The target was the CRISPR-associated endoribonuclease Cas2: MFVIVTYDIVEARSLNRIRRILRKYLTWTQNSVFEGNITEGKLHKCISEIENIIDNSEDSIYVYEIKNPNSIKKKCYGIDKYSDEMFI

The starting binder was a nanobody of 125 residues: EVQLVESGGGLVEAGGSLRLSCVASGLTVVLVAMAWFRQVPGQEREFVSHITYANRNTYYADSVKGRFTISRDNAKNAMYLQMNELKPDDTAVYYCAATNRIMTGAYSPSDYDFWGQGTQVTVSS

The predicted pose of the binder on its target:
Amino acid sequence: MFVIVTYDIVEARSLNRIRRILRKYLTWTQNSVFEGNITEGKLHKCISEIENIIDNSEDSIYVYEIKNPNSIKKKCYGIDKYSDEMFI
Amino acid sequence: EVQLVESGGGLVEAGGSLRLSCVASGLTVVLVAMAWFRQVPGQEREFVSHITYANRNTYYADSVKGRFTISRDNAKNAMYLQMNELKPDDTAVYYCAATNRIMTGAYSPSDYDFWGQGTQVTVSS
């Protein structure tokens, strides 16, 4: 399945922990967006790790599922500065 | 067009049991947090129980602790409420609720974006 995860995390330590988890499963594409193809089992594991550390009072993390890839068109304008952040 | 459909409501004698089901369809999101709420006419929706997606941590209102058990089947996009030792005070319309926000301890109706139409539970004395 293809998923998109968006987030708004207030505290910097929490933000770094969430990003570290998401990098194991998905591709960092925008400042607060990860996405990619993932198996149901790996998605379950990813969400489990996030559930262990999330603070509901200030933070939000949303999970979107794209069943049909043809229902979504994505185009990058400008530089792709996050797709290989694992880069450099 | 996420749709949540409840079933399993009905009339039962006090001390009896019912099992509610909620099945989701039309999914464009992952339903991460799921819950049961109930409402008596003229009152606000009351939190009953909540379950998380992956760790399946469970949370209960004090009025139902030890009598009700929430569970879910992520492969079927379904959630269940086993209601034992039913009391007349449990009479209400029971609603399934969900969100794609990753949450633990989601007790407020405002925490949920998707709602079913409800199923009536009536407990006779």
């Amino acid at each position: 399945m293809f998923v998109i995860v968006t987030y708004d995390i207030v505290e910097a330590r929490s933000l770094n922990r969430i990003r570290r988890i998401l990098r194991k499963y998905l591709t960092w594409t925008q400042n607060s967006v990860f996405e990619g193809n993932i198996t149901e089992g790996k998605l379950h594991k990813c969400i489990s790790e996030i559930e262990n550390i999330i603070d509901n009072s200030e933070d939000s993390i949303y999970v979107y599922e794209i069943k049909n890839p043809n229902s979504i068109k994505k185009k990058c304008y400008g530089i792709d500065k996050y797709s290989d952040e694992m880069f450099i | 067009e996420v749709q949540l459909v409840e079933s399993g409501g009905g009339l039962v004698e006090a001390g009896g049991s019912l099992r509610l089901s909620c099945v989701a369809s039309g999914l464009t999101v992952v339903l991460v947090a799921m819950a049961w709420f109930r409402q008596v006419p003229g009152q606000e929706r009351e939190f009953v129980s909540h379950i998380t997606y992956a760790n399946r941590n469970t949370y209960y209102a004090d009025s139902v602790k030890g009598r009700f058990t929430i569970s879910r089947d992520n492969a079927k996009n379904a959630m269940y409420l086993q209601m034992n030792e039913l009391k007349p005070d449990d009479t209400a319309v029971y609603y399934c609720a969900a969100t794609n926000r990753i949450m633990t301890g989601a007790y407020s109706p405002s925490d949920y974006d998707f709602w079913g139409q409800g199923t009536q539970v009536t407990v006779s004395s």

The site comprised a target helix, including His44, Ile47, Ser48, Glu51 and Asn52, the loop after it, and a strand from Ser60 to Glu65. The binder's CDR2 loop met the helix, CDR1 met the strand, and CDR3 reached all three. Both chains are numbered sequentially, without an antibody scheme. All structures and outcomes here were computed, not measured.

## Mutant 1: R56D

Arg56, in the binder's CDR2, had no steady contact with the target. With R56D, the binder was predicted to bind far less tightly. No reliable pose emerged. The contacts did not explain this, though added negative charge may have suited this acidic site poorly.

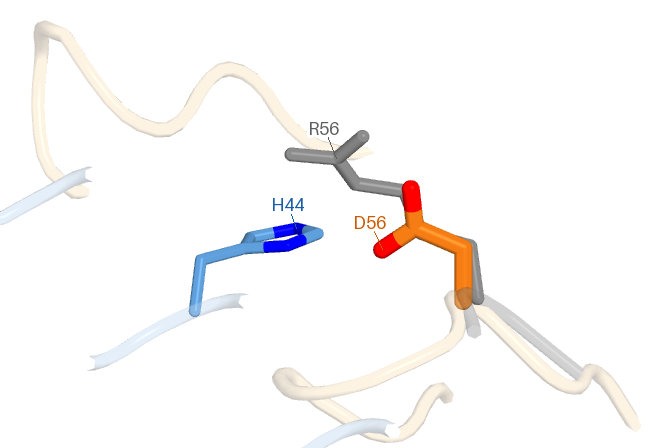
R56D overlaid on the earlier pose near target His44, with the old side chain gray, the new one orange and the target blue. Throughout, dashed lines are the polar contacts of just the one model drawn; some don't hold up in repeat predictions, and the text doesn't count them.

## Mutant 2: T52P+N100S+I102L

The binder's Thr52 grazed target Glu51. In CDR3, Asn100 hydrogen-bonded to the backbone of target Val63, while Ile102 packed against target Ile47, Ile50, Ile61 and Val63 and paired backbones with Ile61. In predicted binding, this mutant was severely impaired. It could not be placed confidently, and no single swap could be blamed.

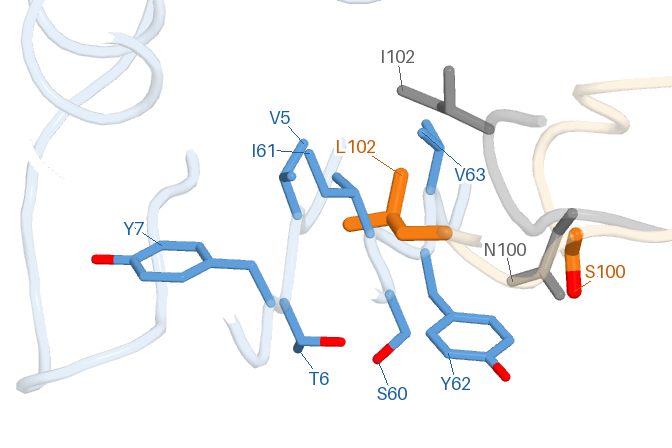
I102L and N100S overlaid on the earlier pose, beside target Ser60 to Val63.

## Mutant 3: R56G

This swap removed the side chain of the binder's Arg56, which had no lasting target contact. Predicted binding got much worse, with no dependable pose. Added negative charge therefore could not be the whole story at this position. Arginine perhaps supported the loop or supplied long-range attraction.

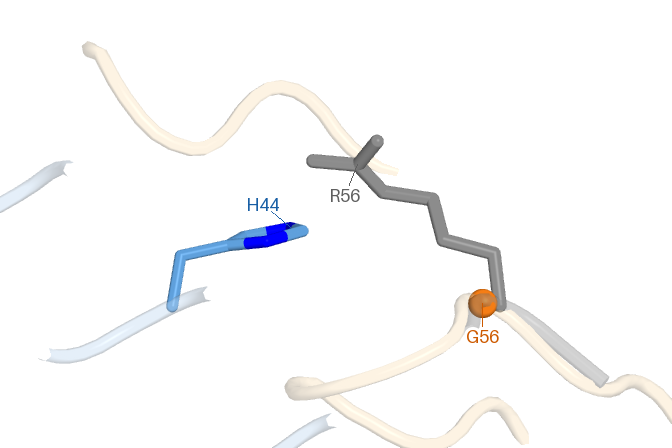
R56G overlaid on the earlier pose, near target His44.

## Mutant 4: T28Y+G105R+S108R

Thr28, in CDR1, paired backbones with target Glu65. In CDR3, Gly105 brushed target Asn56, and Ser108 had no steady partner. When the binder carried these swaps, its computed affinity rose, making this the current lead.

Tyr28 kept the backbone pairing, Arg105 hydrogen-bonded through its backbone to target Asn56, and Arg108 stayed unengaged. Extra positive charge may have complemented the acidic site, but no swap was tested alone.

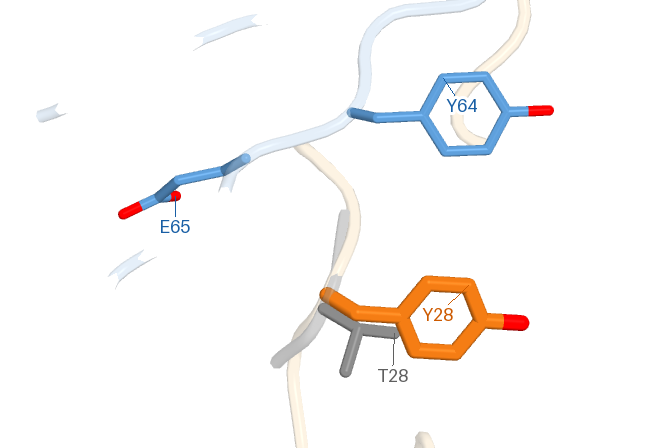
T28Y beside target Tyr64 and Glu65.

## Mutant 5: Y28F+A54P

The binder's Tyr28 paired backbones with target Glu65. Its Ala54 lay against target His44, Ile47 and Ser48, with backbone hydrogen bonds to His44 and Glu51. The prediction was for binding greatly weakened relative to the current lead, and no convincing pose formed. Proline lacks a backbone NH and may have disrupted CDR2's bonding, though Y28F could have contributed.

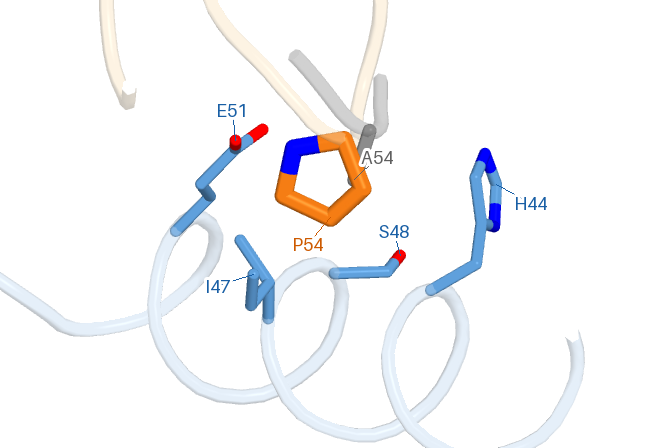
A54P overlaid on the earlier pose, against target His44, Ile47, Ser48 and Glu51.

## Mutant 6: V32P+N55L+R105G

The binder's Val32 packed against target Val63, its Asn55 hydrogen-bonded to target Ser48, Glu51 and Asn52, and its Arg105 backbone bonded to target Asn56. With these swaps, the modelled binder held the target less tightly.

Pro32 only skimmed target Glu51, Leu55 had no steady contact, and Gly105 just brushed target Asn56. The binder's Asn100 also lost a bond to target Val63. All three loops seemed to loosen, leaving the cause unresolved.

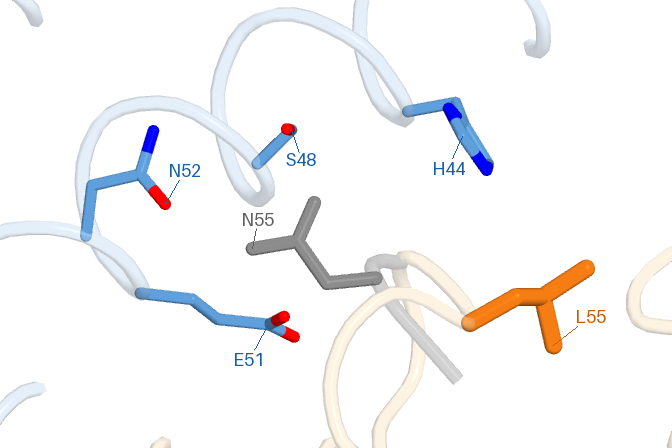
N55L with target His44, Ser48, Glu51 and Asn52.

## Mutant 7: V32L+I102F

The binder's Val32 rested on target Val63. Its Ile102 sat among target Ile50, Glu51, Ile54, Ile61 and Val63, pairing backbones with Ile61. Binding was predicted to be impaired.

Leu32 reached target Ile47, while Phe102 retained only target Glu51 and Ile54. CDR3's backbone pairings with target Ile61 and Val63 both vanished, suggesting that the extra bulk pushed the loop off the strand.

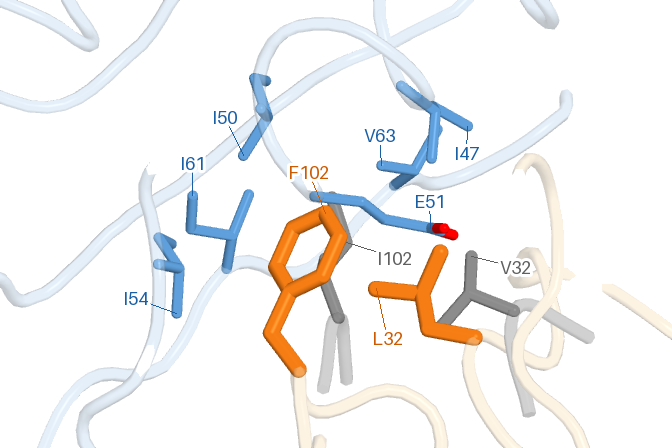
I102F and V32L among target Ile47, Ile50, Glu51, Ile54, Ile61 and Val63.

## Mutant 8: N55L

The binder's Asn55 hydrogen-bonded to target Ser48, Glu51 and Asn52. With leucine there, predicted binding stayed about where it was, and the current lead stood.

Leu55 packed against the same three residues and kept the backbone bond to target Glu51. Packing apparently replaced the side-chain hydrogen bonds, so this swap alone did not account for mutant 6.

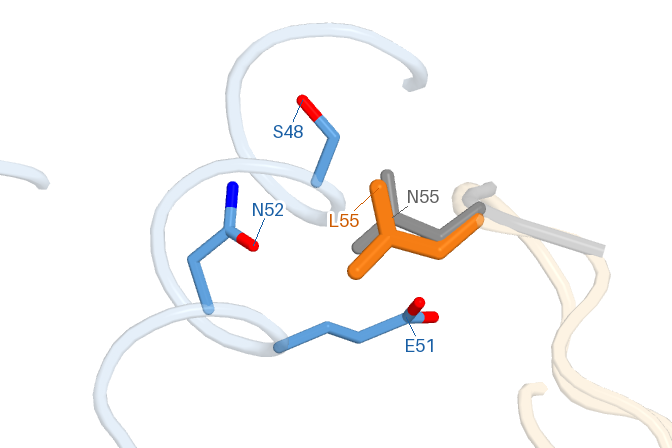
N55L against target Ser48, Glu51 and Asn52.

## Mutant 9: V32P+M103I

The binder's Val32 touched target Val63, and its Met103, in CDR3, leaned on target Asn56. With this pair, expected affinity rose, and the mutant became the current lead.

Pro32 barely reached target Glu51 and Val63, while Ile103 kept the Asn56 contact. CDR1 gave up its backbone pairings with the strand, but Tyr28 now packed on target Tyr64 and Val29 on target Lys67. Proline may have reshaped the loop favorably, though M103I could share the credit.

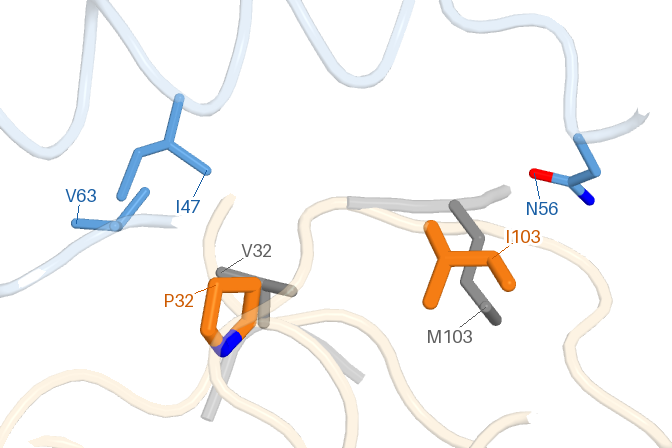
V32P and M103I with target Ile47, Asn56 and Val63.

## Mutant 10: N100H

The binder's Asn100 gripped the backbone of target Val63 through both its own backbone and its side chain. Modelled binding was much weaker than the current lead's.

His100 packed against target Tyr62 instead, and CDR1 lost its packing on target Tyr64 and Lys67. The ring probably could not reproduce the small amide's fit against the strand.

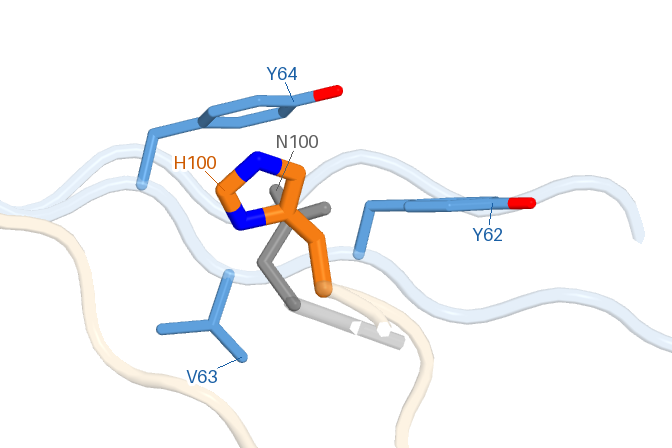
N100H beside target Tyr62, Val63 and Tyr64.

## Mutant 11: D113S

Asp113, in CDR3, made only glancing contact with target Tyr62. With D113S, the binder was predicted to bind more tightly, and it took over as the current lead.

Ser113 had no steady partner. The binder's Arg101 gained packing on target Ser60, while contacts with target Asn56 and Lys67 thinned. These shifts did not clearly explain the gain, but shedding a negative charge may have eased repulsion from the acidic site.

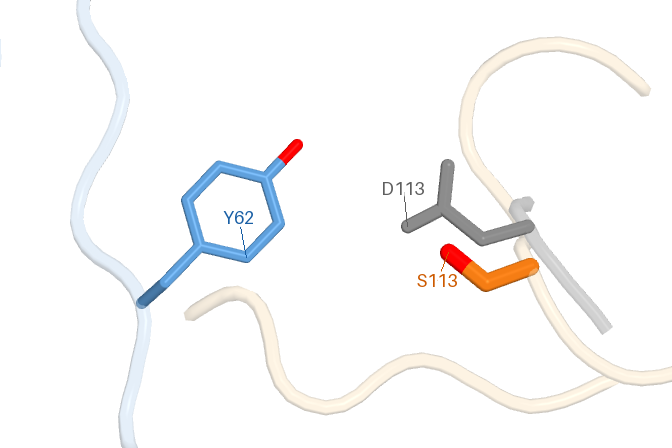
D113S near target Tyr62.

## Mutant 12: Y28T+N55L+R105G

The binder's Tyr28 packed on target Tyr64 and Glu65, its Asn55 bonded to target Ser48, Glu51 and Asn52, and its Arg105 lay against target Asn56. Computed binding was badly impaired, with no trustworthy pose. Since N55L alone had been tolerated in an earlier lead, the two reversions were the likelier cause.

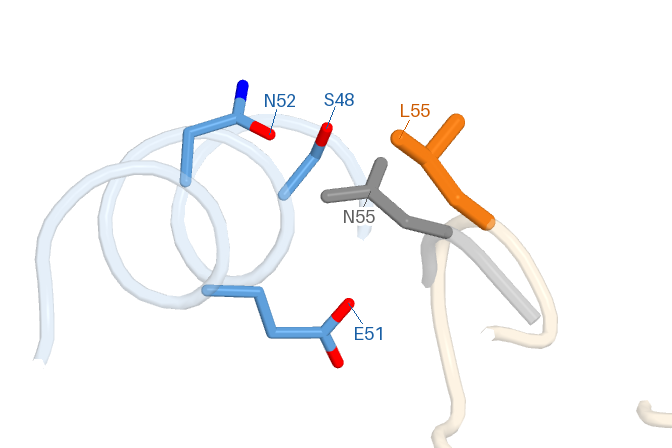
N55L overlaid on the earlier pose, with target Ser48, Glu51 and Asn52.

## Mutant 13: R101H

Arg101, in CDR3, hydrogen-bonded to the backbone of target Asp59 and packed along target Ser60 and Tyr62. Predicted binding got far worse, and the pose became uncertain. Histidine, shorter and mostly neutral, probably lacked the reach and charge suited to this acidic loop.

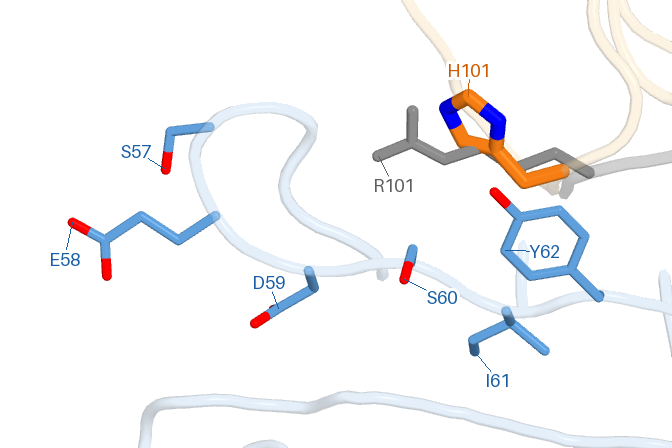
R101H overlaid on the earlier pose, along target Ser57 to Tyr62.

## Mutant 14: Y28F+Y53F+N55D

The binder's Tyr28 rested on target Tyr64 and Glu65. Its Tyr53 packed on target His44 and Ile47, with a backbone bond to Glu51, and its Asn55 bonded to target Ser48, Glu51 and Asn52. With these swaps, expected affinity fell sharply, and no credible pose remained. An acid beside target Glu51 was a plausible cause, but the two lost hydroxyls could not be excluded.

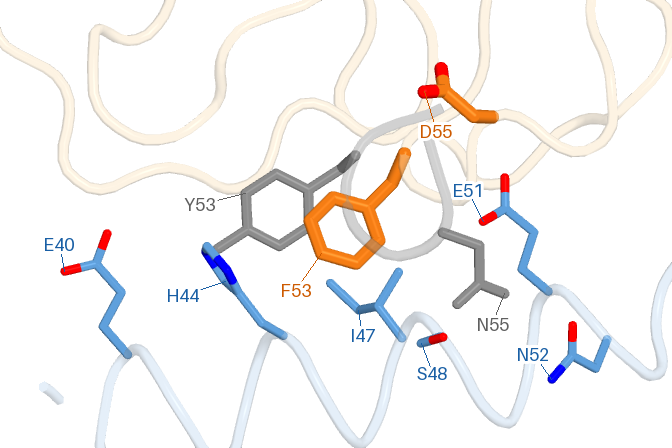
Y53F and N55D overlaid on the earlier pose, with target His44, Ile47, Ser48, Glu51 and Asn52.

## Mutant 15: L27Y+V29P

In CDR1, Leu27 grazed target Glu65 and Lys67, and Val29 formed a backbone hydrogen bond to Glu65. Binding was predicted to be greatly weakened relative to the current lead.

Tyr27 found no steady partner, Pro29 only brushed target Glu65, and the binder's Tyr28 lost its packing on that residue. Proline may have broken the backbone bond and displaced the loop, although neither swap was isolated.

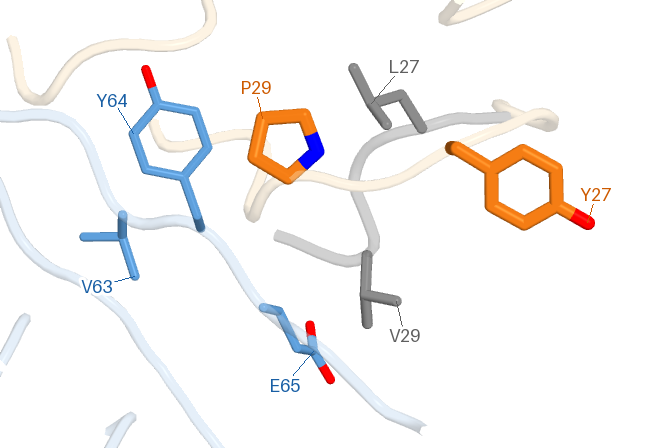
V29P and L27Y near target Val63, Tyr64 and Glu65, with the old binder overlaid on the new pose.

## Mutant 16: N55D

The binder's Asn55 hydrogen-bonded to target Ser48, Glu51 and Asn52. With N55D alone, the modelled binder bound far less tightly.

Asp55 kept a bond to target Ser48 but put its negative charge close to target Glu51, which also lost its bond to the binder's Thr52. Since neutral leucine had been tolerated, charge repulsion was the likely reason.

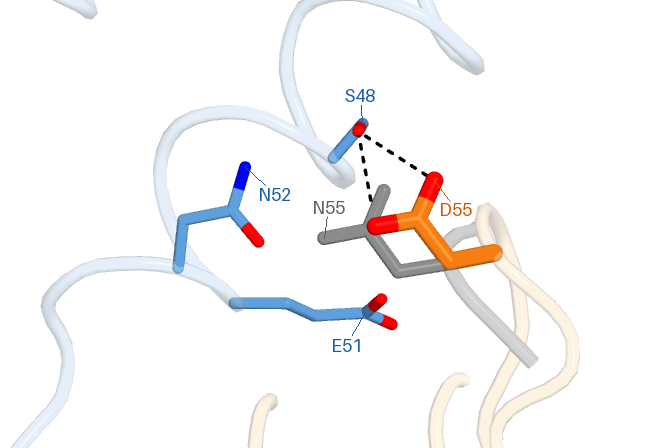
N55D beside target Ser48, Glu51 and Asn52.

## Mutant 17: G26S+I102Y

Gly26, in CDR1, made a backbone hydrogen bond to target Lys67. The binder's Ile102 nestled among target Ile47, Ile50, Ile61 and Val63 and paired backbones with Ile61. Predicted binding was heavily impaired, with no reliable pose. A bulky ring with a hydroxyl may have fitted this hydrophobic pocket poorly, but G26S could also have mattered.

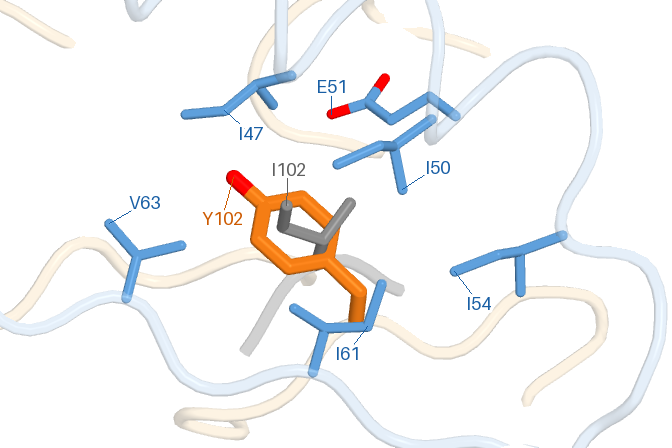
I102Y overlaid on the earlier pose, among target Ile47, Ile50, Glu51, Ile54, Ile61 and Val63.

## What the target wanted

The best design was mutant 11, carrying T28Y+V32P+M103I+G105R+S108R+D113S. It had a confidently modelled interface and was predicted to bind far better than the start.

Its sequence was: EVQLVESGGGLVEAGGSLRLSCVASGLYVVLPAMAWFRQVPGQEREFVSHITYANRNTYYADSVKGRFTISRDNAKNAMYLQMNELKPDDTAVYYCAATNRIITRAYRPSDYSFWGQGTQVTVSS

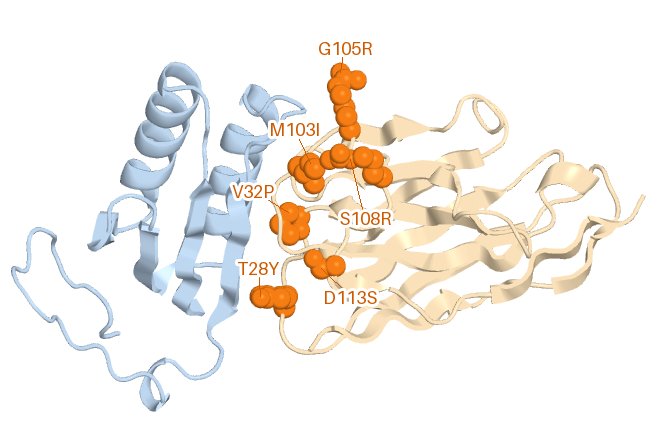
The final complex, with the target pale blue, the binder pale orange and the side chains changed from the start as orange spheres.

In CDR3, the predictions favored a small amide at binder position 100 for the backbone of target Val63, arginine at 101 along target Asp59 to Tyr62, and isoleucine at 102 in the pocket between helix and strand. Leucine, phenylalanine and tyrosine at 102 all fared worse, though always alongside other swaps.

In CDR2, they favored a neutral residue at 55, either asparagine or leucine, and keeping Arg56. The binder's Tyr53 and Ala54 covered the helix, with backbone bonds to target Glu51. In CDR1, the favored combination placed Tyr28 against target Tyr64 and Glu65, with Pro32 nearby.

The predictions argued against acidic residues at binder positions 55, 56 and 113, and against histidine at 100 or 101. More tentatively, they discouraged rings at 102 and proline at 29 or 54, where the binder's backbone bonded to the target.